Tuning a nanobody against a Bacteroidota lipoprotein

The target is a Bacteroidota lipoprotein, or possibly one domain of it: MSRIILLAFILVSCNAAKPQATINPQQLAEVVLGKGLQEFYNESQTHILFVQQAAAYPNQPIKFLIIEKASGKALFEKSFRPGYVKWLNNNTIEYEDLPGIARQNEGNYIKTWTIPPAAQAH

The starting binder is this nanobody: QVQLQESGGGLVQAGSSLRLACAATGSTSLIRFMGWYRQAPGKQRGMVAIISRDGNTAYADSVKGRFTISRDNAKNTVYLQMNSLKPEDTATYYCHAVIFRRVEGLLRTIDYWGQGTQVTVSS

Backbone model:
Amino acid sequence: MSRIILLAFILVSCNAAKPQATINPQQLAEVVLGKGLQEFYNESQTHILFVQQAAAYPNQPIKFLIIEKASGKALFEKSFRPGYVKWLNNNTIEYEDLPGIARQNEGNYIKTWTIPPAAQAH
Amino acid sequence: QVQLQESGGGLVQAGSSLRLACAATGSTSLIRFMGWYRQAPGKQRGMVAIISRDGNTAYADSVKGRFTISRDNAKNTVYLQMNSLKPEDTATYYCHAVIFRRVEGLLRTIDYWGQGTQVTVSS
């Protein structure tokens, strides 16, 4: 009984830092990328990868967007020809960005993006 | 680098309509989305409606079906049509614009705000 009251006080205290204008991450992603998005949380559920649906035609570019859940801030946006895009680990996205025309001098099209330490600390 | 000018606020009776306008000037080609936020006394500023350059929209649940956001691409102006106004819609309404910039592999959002326009809905 008394522990429930203490949790309520702790929750109120944890809400002290409020950004001036926050937006739901899902709503932000839909405004930026449109509707019908797939969403994939990292393991700690601190960041969300939003991916547009596959294009109607093969090898057409689509976009993905990474939003920090707590702040609602967009951290990374990329247009790419899937391939694929996924969380490689808690802090790193791996994506395959296929070319429109294959380049003879490049052996793979896999790229990574890692959440910068400052954005992880928020 | 972006300036926002609101217009169209006022005092109206419940059930009435109002149309707010927000004209953007400056580096308007960089704006990813614009919208309206509102703040009543003693409350936090909350999202009302937003619209992207591509026409994607989002609304607060409390205004869905009553408010419509739209844009005029030629005038760089965003409108909020507010129908079936209620006393709880009374607030200062702020225009908001957001630019994305890439800095060292990270997106940065830059927020611009208007000065606000008062909407008062009497019962």

The site on the target includes a helix spanning Q27 to L33, a strand from K73 to E77, and nearby I23, G34, W113 and P116. Both chains are numbered sequentially, without an antibody numbering scheme. All structures and effects on binding here are computed, and none has been tested experimentally.

Each step mutates the reference, the best design so far, and is compared with it. Mutated residues are always the nanobody's, and the partners they contact are the target's.

Step 1. F33 in CDR1 rests on the target's L28, V31 and V32. L107 in CDR3 lies along A74 to E77, sharing a backbone hydrogen bond with L75. What do F33M and L107Y do?

Prediction: The pair is predicted to destabilize the complex severely, and no reliable binding mode emerges. Both side chains remain largely hydrophobic, so shape may matter at one or both positions. The starting design remains the reference.

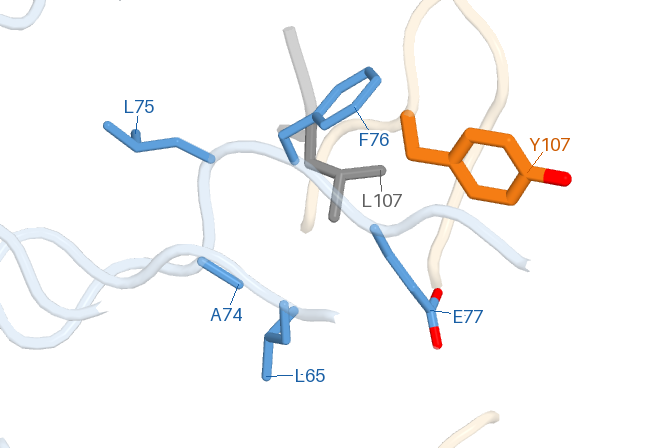
L107Y, overlaid on the reference pose near target A74 to E77, with the old side chain gray, the new one orange and target residues blue. In every panel, a dashed line is a polar contact in that particular model; the text goes by what most predictions agree on, which may be fewer bonds.

Step 2. T57 in CDR2 only grazes the target's V31, and E104 in CDR3 has no lasting partner. How do T57I and E104G fare?

Prediction: Predicted affinity increases, and both mutations enter the reference. I57 still just grazes V31 and G104 makes no stable contact, so the contacts do not explain the gain.

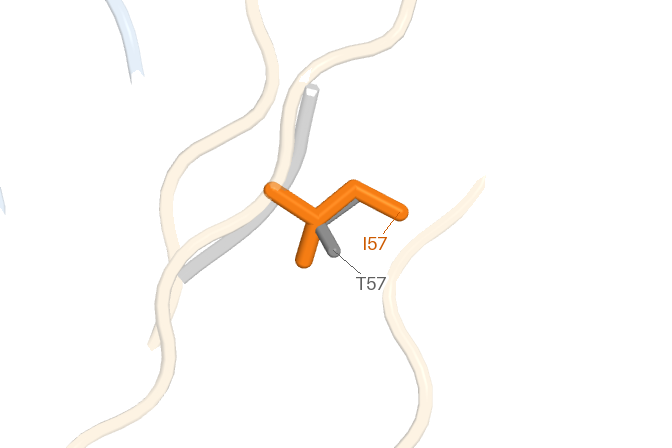
T57I, with no target residue close enough to draw.

Step 3. In CDR2, S52 sits against the target's V31 and hydrogen bonds to its backbone, while A58 brushes Q27 and V31. What follows from S52N and A58Q?

Prediction: These mutations are expected to enhance affinity, and both are carried forward. N52 preserves the serine's contacts, while Q58 lies against Q27 and hydrogen bonds to E30. Nanobody M47 also meets target I23, although nanobody Y59 loses its backbone hydrogen bond to Q27. Glutamine's reach toward the helix's polar side plausibly helps, but neither mutation is tested alone.

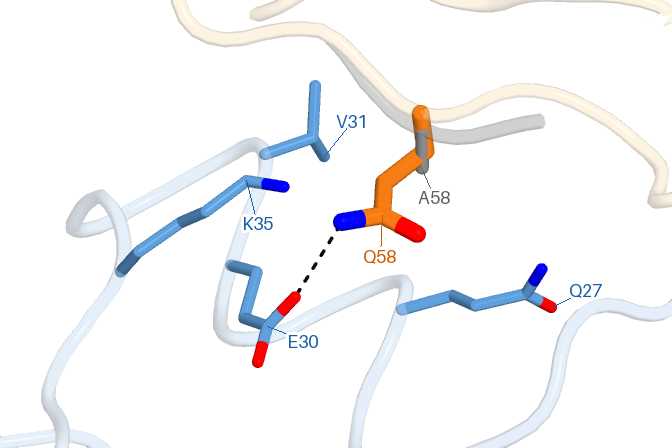
A58Q beside target Q27, E30, V31 and K35.

Step 4. Q58 now engages the target's Q27 and E30, and L107 follows the strand. What is the effect of Q58S with L107M?

Prediction: The variant is predicted to bind far more weakly and is set aside, with its placement uncertain. Serine is probably too short to reach E30, and flexible methionine may fit the strand less snugly than branched leucine.

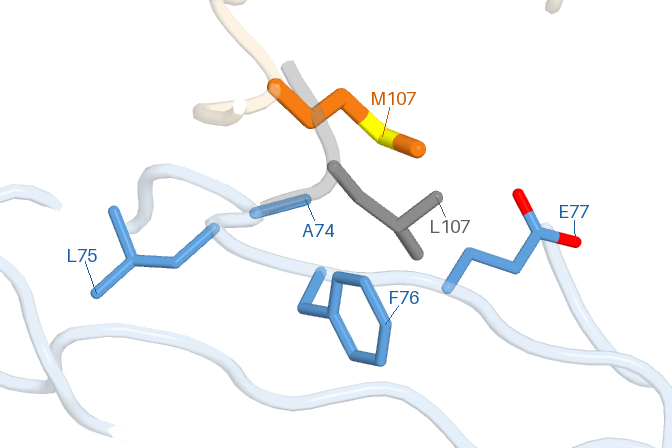
L107M beside target A74 to E77.

Step 5. R32 in CDR1 forms a salt bridge with the target's E77 but lies near the like-charged K63. Its neighbor F33 covers the helix. What happens with R32Y and F33M?

Prediction: Predicted affinity decreases sharply, no dependable pose is found, and the reference stands. Tyrosine cannot form the salt bridge and methionine lacks phenylalanine's flat ring; either loss could be responsible.

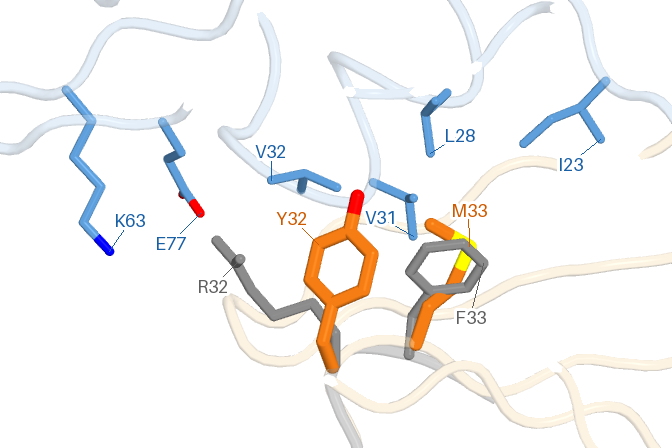
R32Y and F33M, overlaid on the reference pose near target L28, V31, V32, K63 and E77.

Step 6. F33 contacts the target's L28, V31 and V32, whereas Y59 in CDR2 only skims Q27. How does the nanobody respond to F33K and Y59H?

Prediction: This combination is predicted to diminish binding greatly and is dropped. The model cannot place it with confidence. Burying lysine's charge against leucine and valines is a likely cost, though histidine may contribute too.

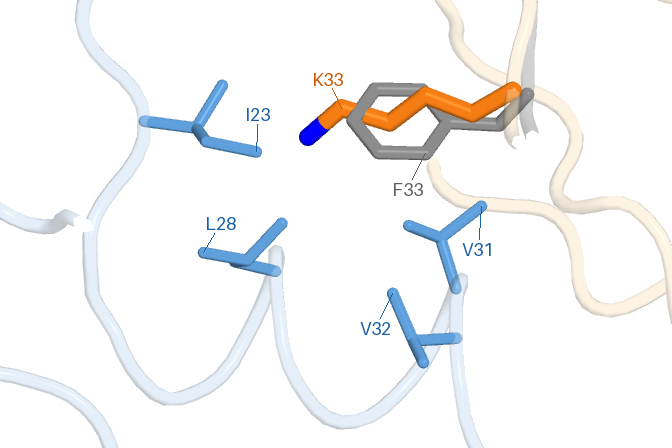
F33K, overlaid on the reference pose near target I23, L28, V31 and V32.

Step 7. R32 pairs with the target's E77, while R108 in CDR3 has no consistent contact. What comes of R32N and R108Y?

Prediction: A large drop in predicted affinity leaves the reference unchanged, and the variant has no convincing pose. As in step 5, position 32 becomes neutral, which suggests that its charge matters. The role of Y108 is unresolved.

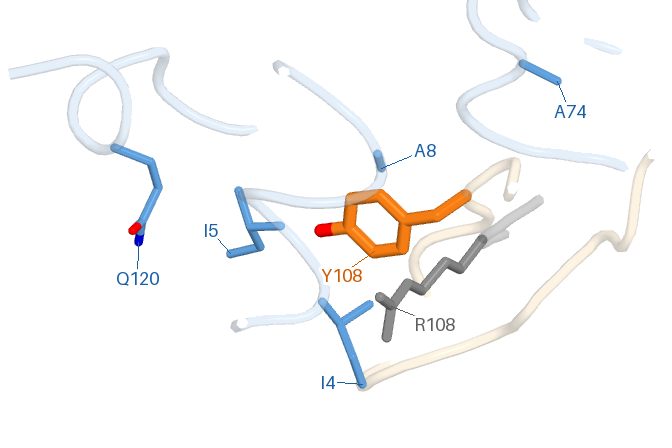
R108Y with target I4, I5, A8, A74 and Q120.

Step 8. N52 hydrogen bonds to the backbone of the target's V31, and I57 lightly touches K35. What about N52F and I57Y?

Prediction: The two aromatic residues are expected to reduce affinity drastically and are not kept. No clear binding arrangement remains. Phenylalanine cannot make the side-chain hydrogen bond available to serine or asparagine, and its bulk may crowd the helix.

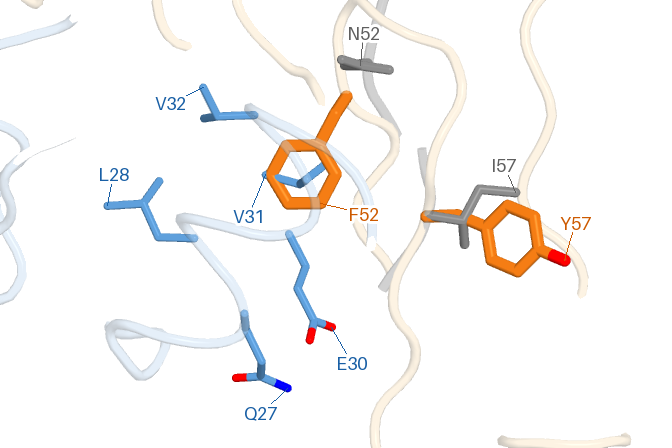
N52F and I57Y, overlaid on the reference pose near target Q27, L28 and E30 to V32.

Step 9. N52 and Q58 hydrogen bond to the target's V31 backbone and E30, respectively. How do N52D and Q58R change things?

Prediction: The complex is predicted to be strongly destabilized, with no trustworthy pose, so the reference holds. Aspartate resembles asparagine in size but cannot ordinarily donate a hydrogen bond to a backbone carbonyl. Any attraction between arginine and E30 appears insufficient to rescue the pair.

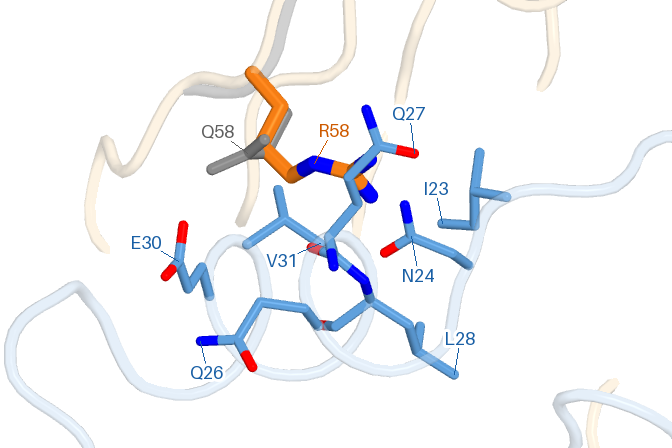
Q58R, overlaid on the reference pose near target Q26, Q27, E30 and V31.

Step 10. Y59 skims the target's Q27, and L106 in CDR3 nestles against target L75, W113 and P116. What results from Y59L and L106Y?

Prediction: Much weaker binding is predicted, and the variant, whose orientation is uncertain, is discarded. Tyrosine may be too large for the space at 106, or Y59 may support the nanobody's own structure.

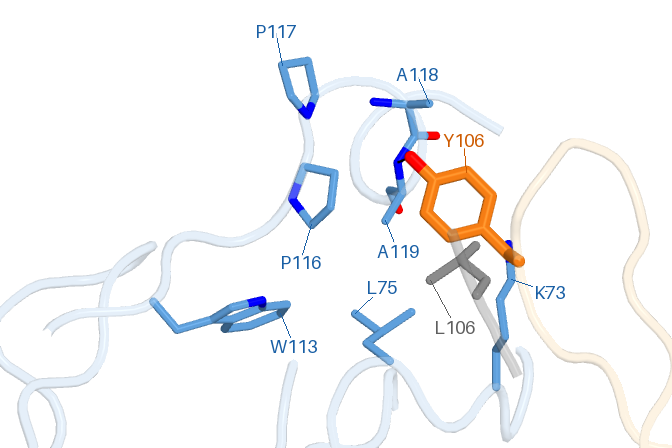
L106Y among target K73, L75, W113 and P116.

Step 11. F33 lies on the target's L28, V31 and V32, and Q58 meets Q27 and E30. Where do F33Y and Q58K lead?

Prediction: Predicted affinity decreases steeply, and neither mutation is retained. Yet Y33 keeps the same partners, and K58 contacts Q27, E30 and V31, forming a salt bridge with E30. Nanobody I50 replaces M47 against target I23. These contacts do not account for the loss, although stripping water from the new hydroxyl or charge could be costly.

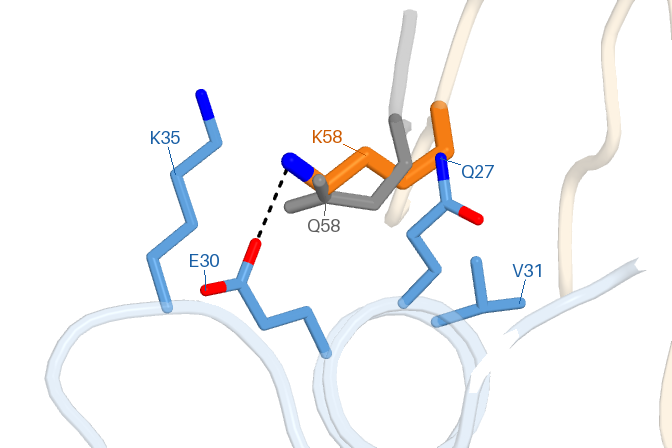
Q58K beside target Q27, E30, V31 and K35.

Step 12. N56 in CDR2 hydrogen bonds to the target's V31 backbone and rests against V31 and G34. L107 lines the strand. What do N56I and L107H bring?

Prediction: They are predicted to diminish binding severely and are rejected, with no well-defined complex. Isoleucine removes a hydrogen-bonding side chain at the helix end, while histidine puts a polar ring in place of a hydrophobic contact.

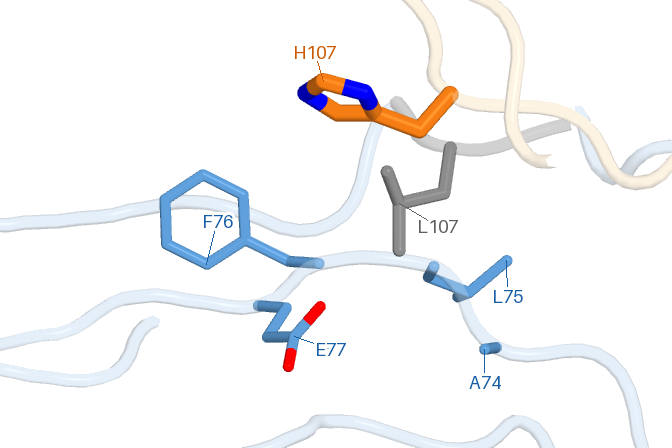
L107H, overlaid on the reference pose near target A74 to E77.

Step 13. N52 engages the target's V31, while R108 lacks a steady partner. How does N52M with R108S compare?

Prediction: This pair is expected to reduce affinity greatly, and the reference stays. The pose is unresolved. Like phenylalanine and aspartate, methionine offers no side-chain hydrogen bond donor, a plausible cause, though R108 could matter indirectly.

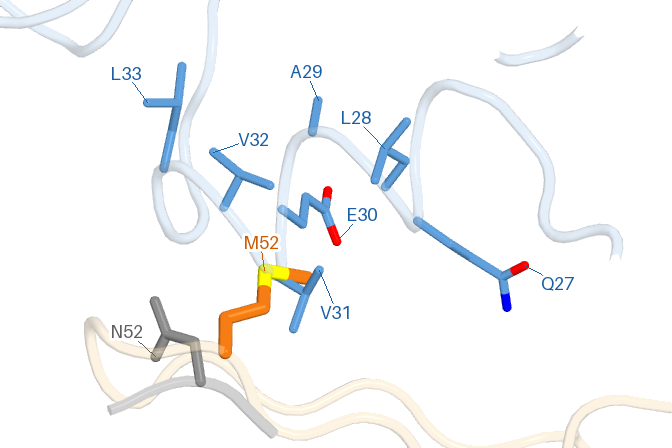
N52M, overlaid on the reference pose near target Q27 to L33.

Step 14. N56 sits by the target's V31 and G34, and L107 by A74 to E77. What is the outcome of N56H and L107R?

Prediction: The nanobody is predicted to bind much more weakly, without a credible pose, and is not pursued. Histidine can donate a hydrogen bond, but perhaps not with asparagine's geometry. Arginine may suit the strand's hydrophobic residues poorly despite the nearby E77.

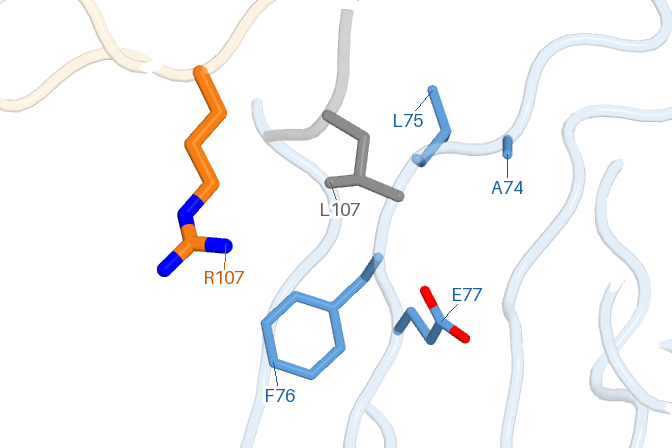
L107R, overlaid on the reference pose near target A74 to E77.

Step 15. N56 and L107 still contact the target's helix end and strand, respectively. What if they become smaller, through N56S and L107T?

Prediction: Predicted affinity falls a long way, no settled pose appears, and the reference is kept. Serine may not reach the V31 backbone, and threonine offers less hydrophobic surface than leucine.

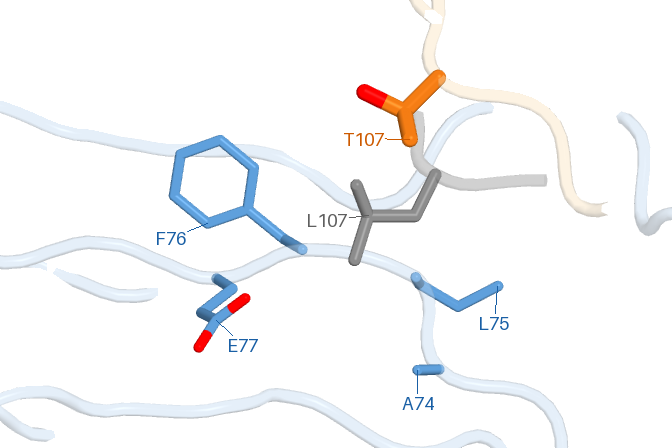
L107T, overlaid on the reference pose near target A74 to E77.

Step 16. N56 hydrogen bonds to the target's V31, and neighboring I57 grazes K35. How do N56P and I57L perform?

Prediction: They are predicted to destabilize the complex heavily and are left behind, with the binding mode uncertain. Proline cannot donate a hydrogen bond and may distort CDR2, making it a likelier cause than the conservative leucine swap.

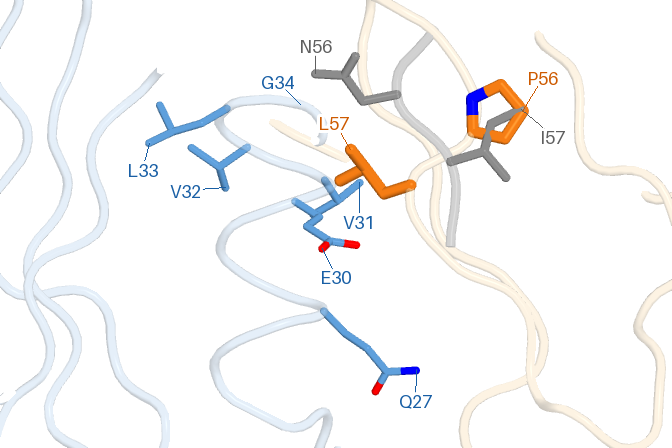
N56P and I57L, overlaid on the reference pose near target Q27 and E30 to G34.

Step 17. R32 bridges to the target's E77 near K63, and L106 touches target L75, W113 and P116. What do R32K and L106A do?

Prediction: The pair is predicted to boost binding and becomes the reference. K32 retains the E77 salt bridge without the close approach to K63, while A106 keeps only the P116 contact. Reduced repulsion may help, and leucine's bulk seems dispensable here, but the two effects cannot be separated.

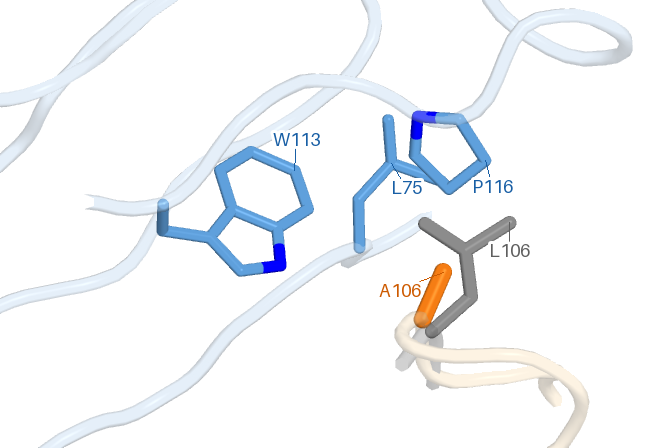
L106A beside target L75, W113 and P116.

The best design carries R32K, S52N, T57I, A58Q, E104G and L106A. It has a confidently modeled interface and is predicted to bind far more tightly than the start: QVQLQESGGGLVQAGSSLRLACAATGSTSLIKFMGWYRQAPGKQRGMVAIINRDGNIQYADSVKGRFTISRDNAKNTVYLQMNSLKPEDTATYYCHAVIFRRVGGALRTIDYWGQGTQVTVSS

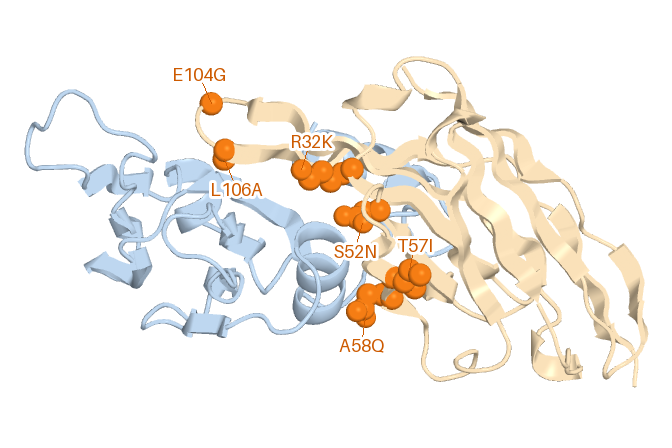
The whole final complex, with the target pale blue, the nanobody pale orange and side chains that differ from the start as orange spheres.

What does this target want from a binder? At the helix, the predictions favor nanobody F33 on the hydrophobic L28, V31 and V32, compact hydrogen bond donors at 52 and 56 facing the V31 backbone, and neutral Q58 reaching E30. Asparagine fills both donor positions in the best design.

At the strand, they favor a positive residue at 32, lysine in the best design, paired with target E77. They also favor nanobody L107 lying against L75 and F76, its backbone bonded to L75. Position 106 can be small, next to the backbone hydrogen bond from nanobody G105 to target W113. In the final model, nanobody F100 spans target V32 and A74, nanobody D111 pairs with target K73, and framework residues Y37, M47 and W113 cover the patch formed by target P19, A21 and I23. None of these supporting residues is varied.

The predictions argue against neutralizing position 32, placing bulky or acidic residues at 52, charging 58, enlarging 106, or replacing F33, N56 or L107, even with similar residues. Because every step changes two positions, these preferences are inferences from pairs of mutations.